# Nanobody side chains at the surface of an anti-sigma factor antagonist

The target is an anti-sigma factor antagonist from Gammaproteobacteria.

Target sequence: MAISREEKNDGKSVVIHVNGQFDFSVVQEFRDAYTDCQGKEIVVDFRGTEYIDSAGLGMLLNMQSFLNKKEGDIRLINTMPQIKRVLVIARFEKKFIIE

Starting nanobody, numbered sequentially along the chain: EVQLVESGGGLVQAGGSLRLFCAASGFTSDILLIAWLRQAPGKRREWVAYILVFGFTMYADSVRDRFTISRDNAKNTVSLQMNSLKPEDTAIYFCAAVTPRNVRGVLDEEDYQHWGQGTQVTVSS

Folding the sequences together gives this model.
Amino acid sequence: MAISREEKNDGKSVVIHVNGQFDFSVVQEFRDAYTDCQGKEIVVDFRGTEYIDSAGLGMLLNMQSFLNKKEGDIRLINTMPQIKRVLVIARFEKKFIIE
Amino acid sequence: EVQLVESGGGLVQAGGSLRLFCAASGFTSDILLIAWLRQAPGKRREWVAYILVFGFTMYADSVRDRFTISRDNAKNTVSLQMNSLKPEDTAIYFCAAVTPRNVRGVLDEEDYQHWGQGTQVTVSS
Repeated sequence: MAISREEKNDGKSVVIHVNGQFDFSVVQEFRDAYTDCQGKEIVVDFRGTEYIDSAGLGMLLNMQSFLNKKEGDIRLINTMPQIKRVLVIARFEKKFIIE
Repeated sequence: EVQLVESGGGLVQAGGSLRLFCAASGFTSDILLIAWLRQAPGKRREWVAYILVFGFTMYADSVRDRFTISRDNAKNTVSLQMNSLKPEDTAIYFCAAVTPRNVRGVLDEEDYQHWGQGTQVTVSS
């Protein structure tokens, strides 16, 4: 699946896995993965992510706003070099923890 | 295909102002940022300013207090307001875009995948 999730720490944390293209084609699927996560820790796992564009960047910002998360509250992990370069050029290291 | 079209160039006296426009069309969701670069006679293209899709802006030191880059999301246009113009600002001004594929950087002309045709700005003394 393009978007999947798993819960951790007795449901207090959610890891959202992004596979393939993180663009406008997965907006609803990504939203469905986080809409019930108020008050939970959020991690987005980009291990399987091949591409991210401005729509993908917008989806991360929308999630942060929807969940009332502050800068540094959401972790973006396992970013391949090209994905990380897009995030850094967009200055997302100011808003998210990128690992 | 992403297409960029510049307008607003012309002749202006030193101390004057001009506003350049860059209209983007095509697959504009494939644009990470839009920049202005310029090429003075006998020189290579140099970066002037860029604006990210989310509004963050950066400027070359030589223009920082005089030029303002801005974006109109509704019209898919980026503009460059140029104030206090000097003869050394004389150049062909190009609008260019970085896309998320094979991103290298933002400061060199080789970093840009899409280019407009350029618009001449001439600042007379």

All binding effects described here, like the structures behind them, are computed predictions and not laboratory measurements.

## CDR3 beside the target's Tyr51 and Arg85

Val103Asn, in the nanobody's CDR3 loop, is predicted to impair binding. In the parent, meaning the best design so far, Val103 rests against the target's Arg85 and Ile89, both in a helix, and makes a backbone hydrogen bond to Arg85. With asparagine there, the nanobody cannot be placed reliably on the target. A polar amide is plausibly a poor substitute for valine's hydrocarbon beside Ile89, and the starting design remains the parent.

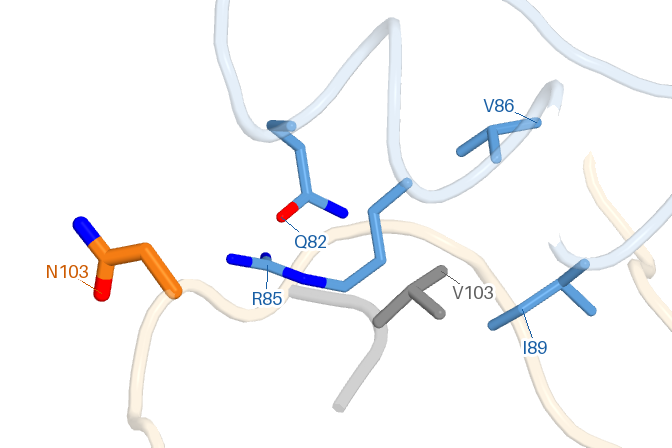
Val103Asn laid onto the parent's pose, with the old side chain in gray, the new one in orange and target residues Gln82, Arg85, Val86 and Ile89 in blue. Each close-up shows one of several predicted models, with close polar atoms joined by dashes; the description keeps to bonds found in a majority of the models.

Val103Gln/Gly105Val gives a predicted loss. This variant puts a longer amide in place of Val103 and adds a branched side chain at nanobody position 105, where glycine only grazes the target's Ile89. The modelled complex is too uncertain to read new contacts from. Either the lost nonpolar contact or reduced loop flexibility could be responsible, and neither swap is kept.

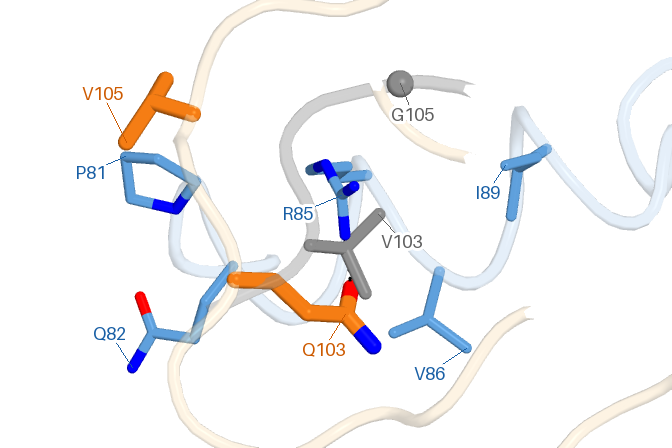
Val103Gln/Gly105Val with target residues Pro81, Gln82, Arg85, Val86 and Ile89.

With Arg101Ile, predicted binding is reduced. The parent's Arg101, also in CDR3, lies against Tyr51 in a target loop, whereas the variant settles into no dependable arrangement. Arginine is long and flexible enough to lie along an aromatic ring, which a shorter, branched isoleucine may struggle to do. Arg101 stays.

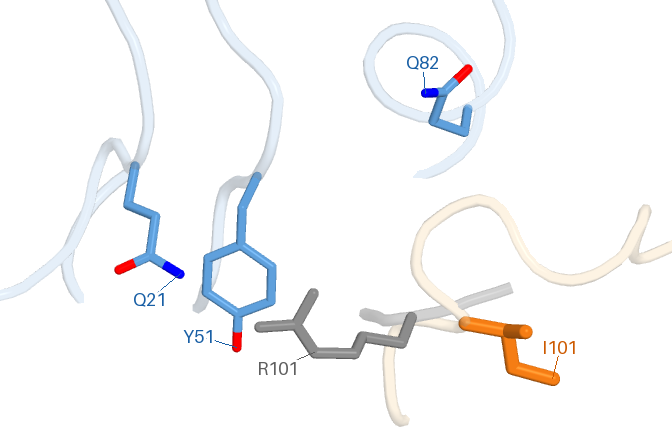
Arg101Ile with the target's Gln21, Tyr51 and Gln82.

Arg101Ser/Val103Lys is predicted to be harmful. It replaces both the nanobody residue that meets the target's Tyr51 and the one that meets Arg85 and Ile89, leaving the docking uncertain. Serine may be too small to cover the tyrosine, and lysine would bring a positive charge close to Arg85. The pair does not separate these possibilities, and the parent is unchanged.

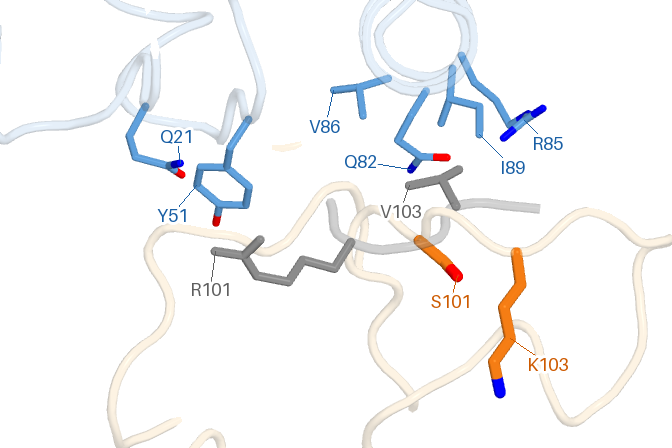
Arg101Ser/Val103Lys laid onto the parent's pose, with target residues including Tyr51, Gln82, Arg85 and Ile89.

## CDR2 and CDR3, from the target's Arg91 to Leu57

Phe56Asp, in CDR2, is predicted to improve binding. The phenylalanine leans on Arg91 in a target loop. Aspartate only brushes that arginine, while the nanobody's Leu52 gains a contact with it. Opposite charges make a salt bridge a tempting explanation, but none appears in this structure. A more cautious inference is that a small polar residue suits the site and leaves room for Arg91 to meet Leu52. This variant becomes the parent.

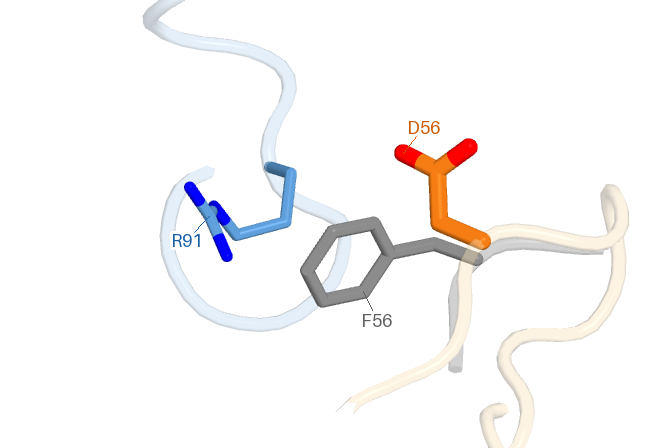
Phe56Asp beside the target's Arg91.

Pro100Phe, in CDR3, brings a large predicted gain. Proline contacts the target's Tyr51 and Asp53. Phenylalanine keeps these and extends to Ile52, Ser54, Leu57 and Val86, which suggests that its ring fills a partly hydrophobic space between the loop and the helices that proline cannot reach.

The surrounding interface adjusts too. The nanobody's Asp30 now lies against Tyr51, its Leu52 reaches Ile89, and its Arg101 gains a backbone hydrogen bond to Gln82. In exchange, nanobody residues Leu32, Val53 and Phe54 lose touch with target residues Val86, Ser54 and Gly58, respectively. Phe100 is carried forward alongside Asp56.

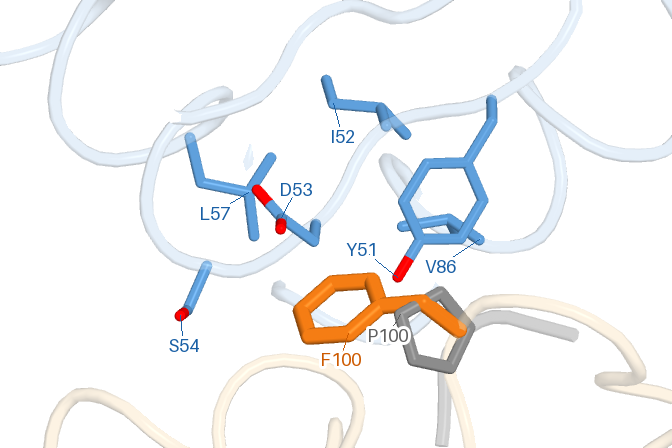
Pro100Phe among target residues Tyr51, Ile52, Asp53, Ser54, Leu57 and Val86.

Phe54Met leaves predicted binding essentially unchanged. In CDR2, Phe54 covers a hydrophobic patch formed by the target's Leu57, Leu61 and Phe92. Methionine still reaches the leucines but gives up Phe92, so a flexible nonpolar chain seems able to do most of the ring's work. With no clear advantage to the swap, the parent keeps Phe54.

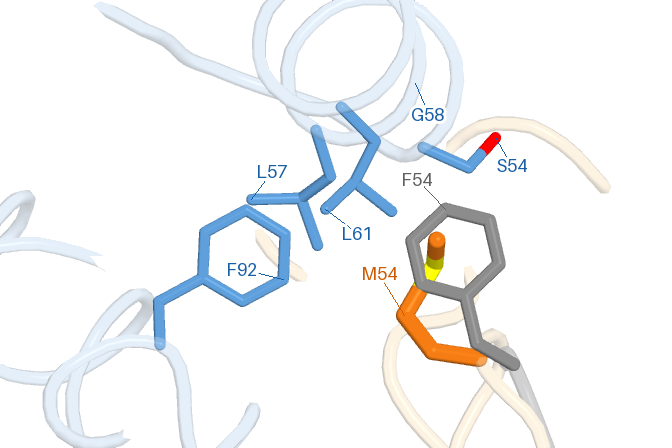
Phe54Met with the target's Ser54, Leu57, Gly58, Leu61 and Phe92.

## Around the target's Tyr51, Ile89 and Arg91

Asp30Ile, in CDR1, produces a large predicted loss. Asp30 both touches the target's Tyr51 and hydrogen-bonds to it, and the isoleucine variant has no trustworthy placement. A hydrocarbon side chain cannot accept that bond, so the polar interaction probably matters more here than extra nonpolar surface. Asp30 is retained.

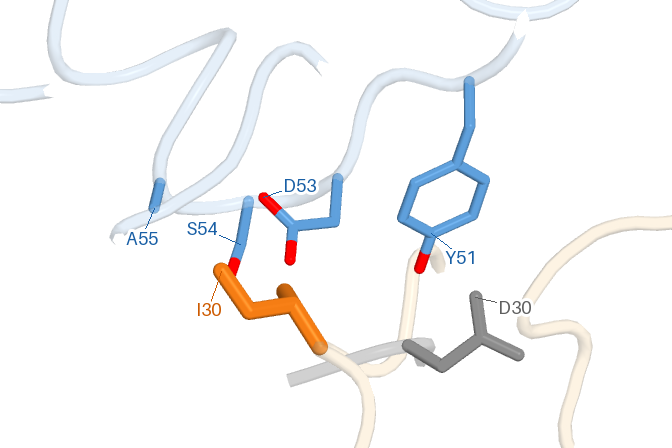
Asp30Ile laid onto the parent's pose, with target residues Tyr51, Asp53, Ser54 and Ala55.

Asp56Thr is predicted to be harmless, though it offers no clear gain. Like aspartate, threonine makes only glancing contact with the target's Arg91. Because a neutral residue does about as well, the earlier benefit at this CDR2 position probably owes more to replacing a bulky ring than to adding a negative charge. The parent keeps Asp56.

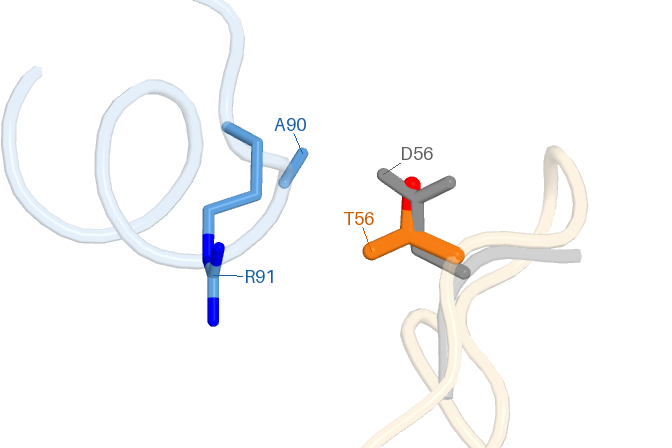
Asp56Thr near the target's Ala90 and Arg91.

For Arg101Val, predicted binding is sharply reduced. Valine still contacts the target's Tyr51, but the backbone hydrogen bond to Gln82 disappears. The effect extends into CDR1, where Ser29 loses a backbone hydrogen bond to the target's Ser54 and Asp30 loses both its hydrogen bond and its packing with Tyr51. Arginine may help hold this region in register in a way that shorter side chains cannot, and it stays in the parent.

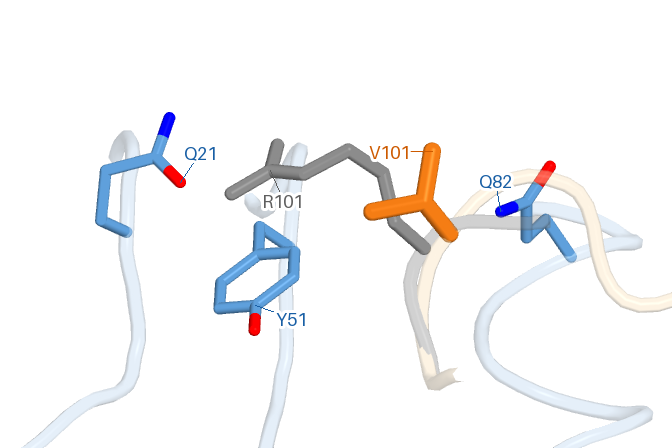
Arg101Val with target residues Gln21, Tyr51 and Gln82.

Leu32Ser is predicted to be very harmful. This CDR1 leucine sits against the target's Ile89, whereas serine only skims the target's Ser54, and the whole nanobody shifts. Its Leu33 and Trp47 now meet Ala90 and Arg91, respectively, and its Tyr50 hydrogen-bonds to the backbone of Ala90. Meanwhile Ser29 loses a backbone hydrogen bond to Ser54, and Asp30 lets go of Tyr51. Leucine's nonpolar bulk appears to help set the binding orientation, and the new contacts do not compensate. The swap is dropped.

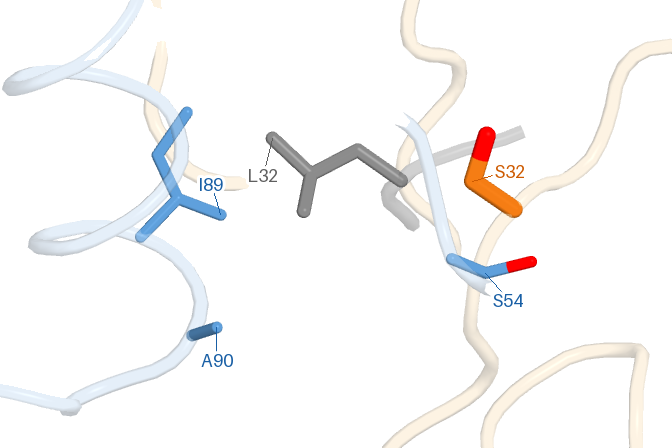
Leu32Ser with the target's Ser54, Ile89 and Ala90.

## The CDR2 face and positions in CDR3

Met58Asp/Asn102Gln yields a predicted gain. Both before and after the swaps, CDR2 position 58 is at the fringe of the target's Arg91 and CDR3 position 102 at the fringe of Gln82, so the contacts do not explain the result. Aspartate could offer some longer-range attraction to the arginine, but neither swap is tested alone and neither can take the credit. Both enter the parent.

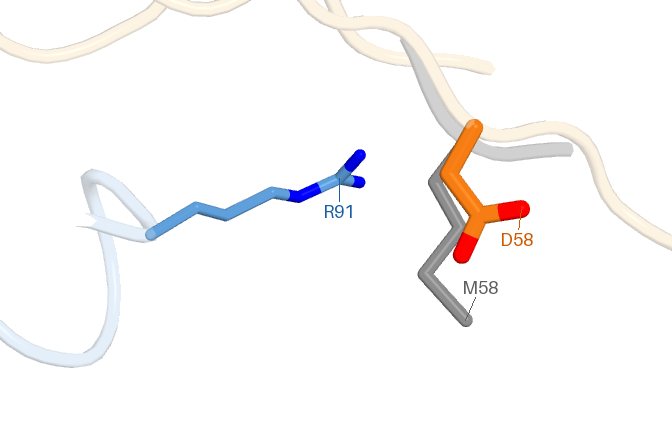
The Met58Asp swap beside the target's Arg91.

Phe54Asp/Thr99Asp is predicted to impair binding severely. Aspartate at nanobody position 54 keeps none of phenylalanine's contacts with the target's Leu57, Leu61 and Phe92, while CDR3 position 99 has no consistent contact in either form. The nanobody's Ser29 also loses its backbone hydrogen bonds with Ser54, and its Leu52 parts from Arg91.

A new salt bridge from the nanobody's Asp58 to Arg91 and a contact from Val103 to the target's Val86 do not make up the difference. Putting a charge at the hydrophobic patch is the likeliest cause, although Asp99 could also disturb CDR3. The parent stands.

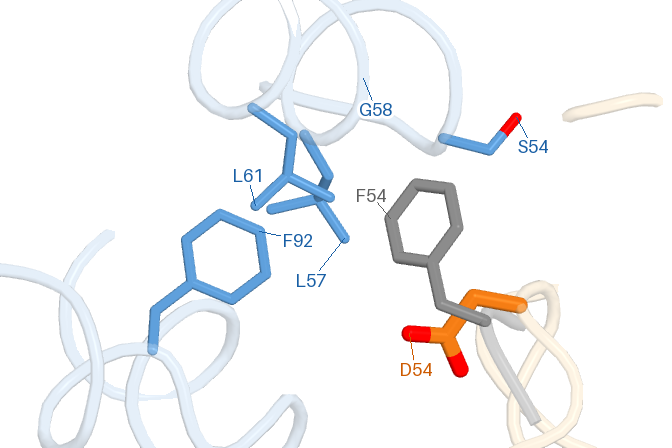
The Phe54Asp swap with target residues Ser54, Leu57, Gly58, Leu61 and Phe92.

With Leu52Trp/Asp56Trp, both in CDR2, predicted binding is greatly reduced. Leu52 spans the target's Ile89, Ala90 and Arg91, but tryptophan there reaches only Ile89. Asp56, which rests against Arg91 in the current parent, gives way to a ring that touches Ala90 as well.

Elsewhere, the nanobody's Val53 and Val103 gain contacts with the target's Ser54 and Val86. However, its Tyr50 and Thr57 lose their hydrogen bonds to Arg91, and its Val106 leaves Ile89. Together the large rings probably crowd the arrangement around Arg91, though their separate effects are unknown. Neither is kept.

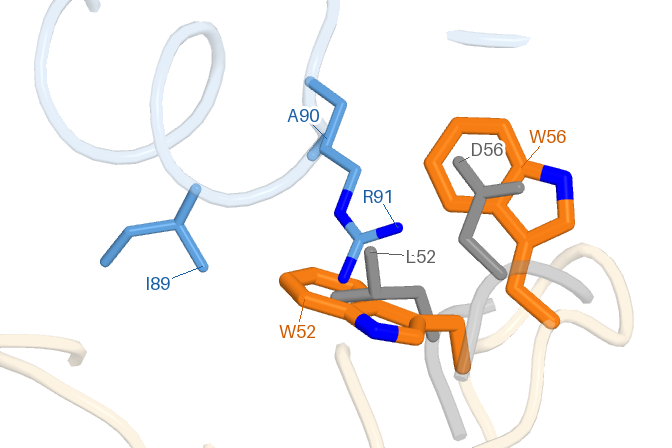
Leu52Trp/Asp56Trp with the target's Ile89, Ala90 and Arg91.

## CDR3 and CDR1 near the target's Val86 and Ile89

Phe100Leu results in a predicted loss. Leucine preserves the backbone hydrogen bond to the target's Gln82 and the contacts with Asp53, Ser54 and Val86, but falls short of Tyr51, Ile52 and Leu57. The nanobody's Leu32 and Val103 pick up contacts with Ala90 and Val86 without closing the gap. Nonpolar character alone seems insufficient to match the reach of the flat ring, so Phe100 remains.

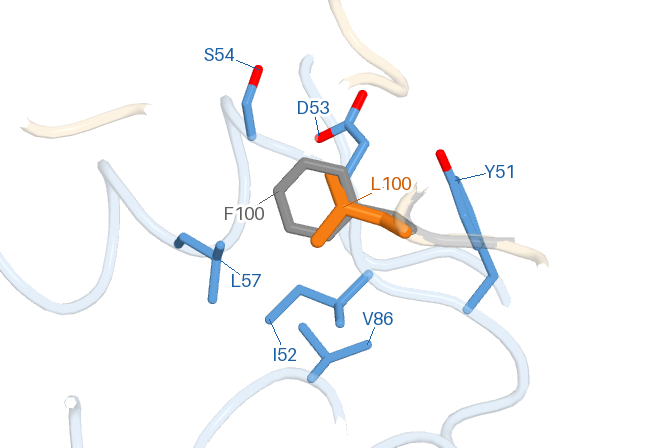
Phe100Leu among the target's Tyr51, Ile52, Asp53, Ser54, Leu57 and Val86.

Phe100Glu is predicted to be strongly harmful. Where phenylalanine bridges the target's Tyr51 loop and the nearby helices, glutamate yields no credible docked structure. In the parent's orientation, its carboxylate would lie near the target's nonpolar Leu57 and Val86 and the like-charged Asp53, probably an unfavorable setting on both counts. The parent again keeps Phe100.

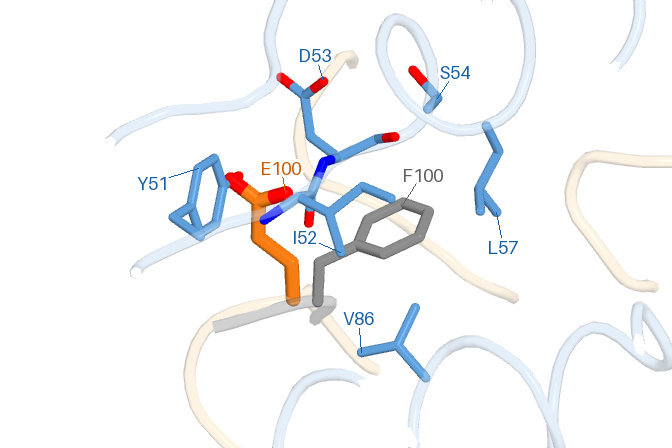
Phe100Glu laid onto the parent's pose, with target residues Tyr51, Ile52, Asp53, Ser54, Leu57 and Val86.

Leu33Asn, in CDR1, leads to a large predicted loss. Leu33 has only marginal contact with the target's Ile89, yet the variant's position on the target becomes uncertain. Direct contacts do not account for this. The leucine may instead support the shape of the nanobody's own binding loops, and it is left in place.

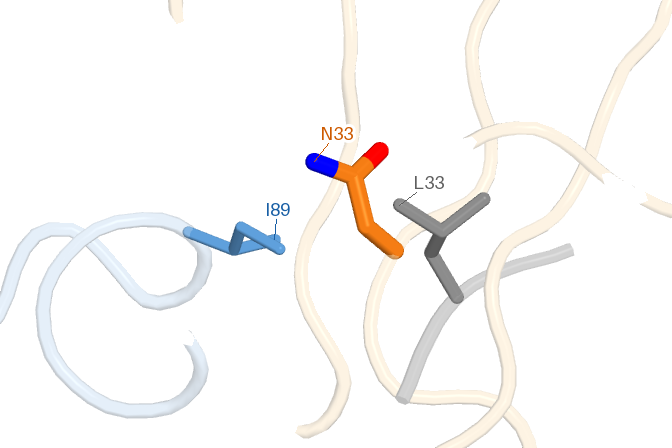
Leu33Asn with the target's Ile89.

## The whole interface

The best design overall carries Phe56Asp/Met58Asp/Pro100Phe/Asn102Gln. Its predicted binding is greatly improved over the start, and its interface is modelled with confidence.

Final sequence: EVQLVESGGGLVQAGGSLRLFCAASGFTSDILLIAWLRQAPGKRREWVAYILVFGDTDYADSVRDRFTISRDNAKNTVSLQMNSLKPEDTAIYFCAAVTFRQVRGVLDEEDYQHWGQGTQVTVSS

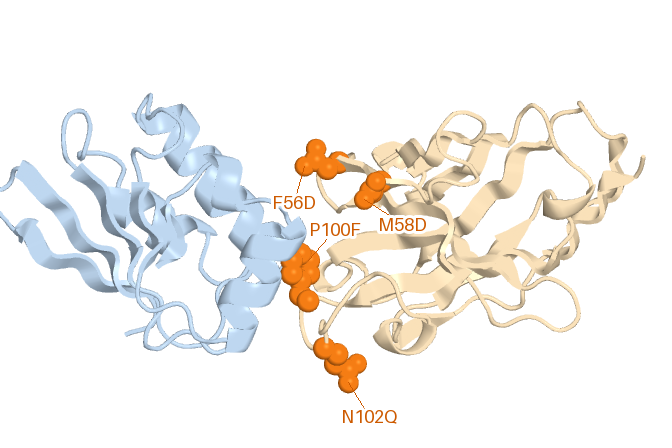
The final complex, with the target in pale blue, the nanobody in pale orange and the side chains that differ from the start as orange spheres.

The predictions favor a binder that covers this target's nonpolar surface with side chains of fitting size. At nanobody position 100, an aromatic ring reaching from the target's Tyr51 loop to Leu57 and Val86 does better than proline, leucine or glutamate. Position 54 suits a sizeable hydrophobic residue, either phenylalanine or methionine, against the target's Leu57 and Leu61. The nanobody's Leu32, Leu52 and Val106 gather around Ile89, while Val103 lies against Arg85.

Polar contacts appear to hold this packing in register. In CDR1, the favored design bonds Ser29 to the target's Ser54 and Asp30 to Tyr51. In CDR3, backbone hydrogen bonds link positions 100, 101 and 103 to Gln82, and position 103 also to Arg85, with arginine preferred at 101. In CDR2, Tyr50 and Thr57 hydrogen-bond to Arg91, and position 56 suits a small polar residue that need not be charged. Asp58 and Gln102 are supported only as a pair.

The predictions argue against polar replacements for the nanobody's Leu32 or Leu33, branched hydrocarbons at 30 or 101, asparagine at 103 and a negative charge at 100. With less certainty, because the swaps come in pairs, they also discourage aspartate at 54, glutamine or lysine at 103, and tryptophans at 52 and 56 beside the target's Arg91.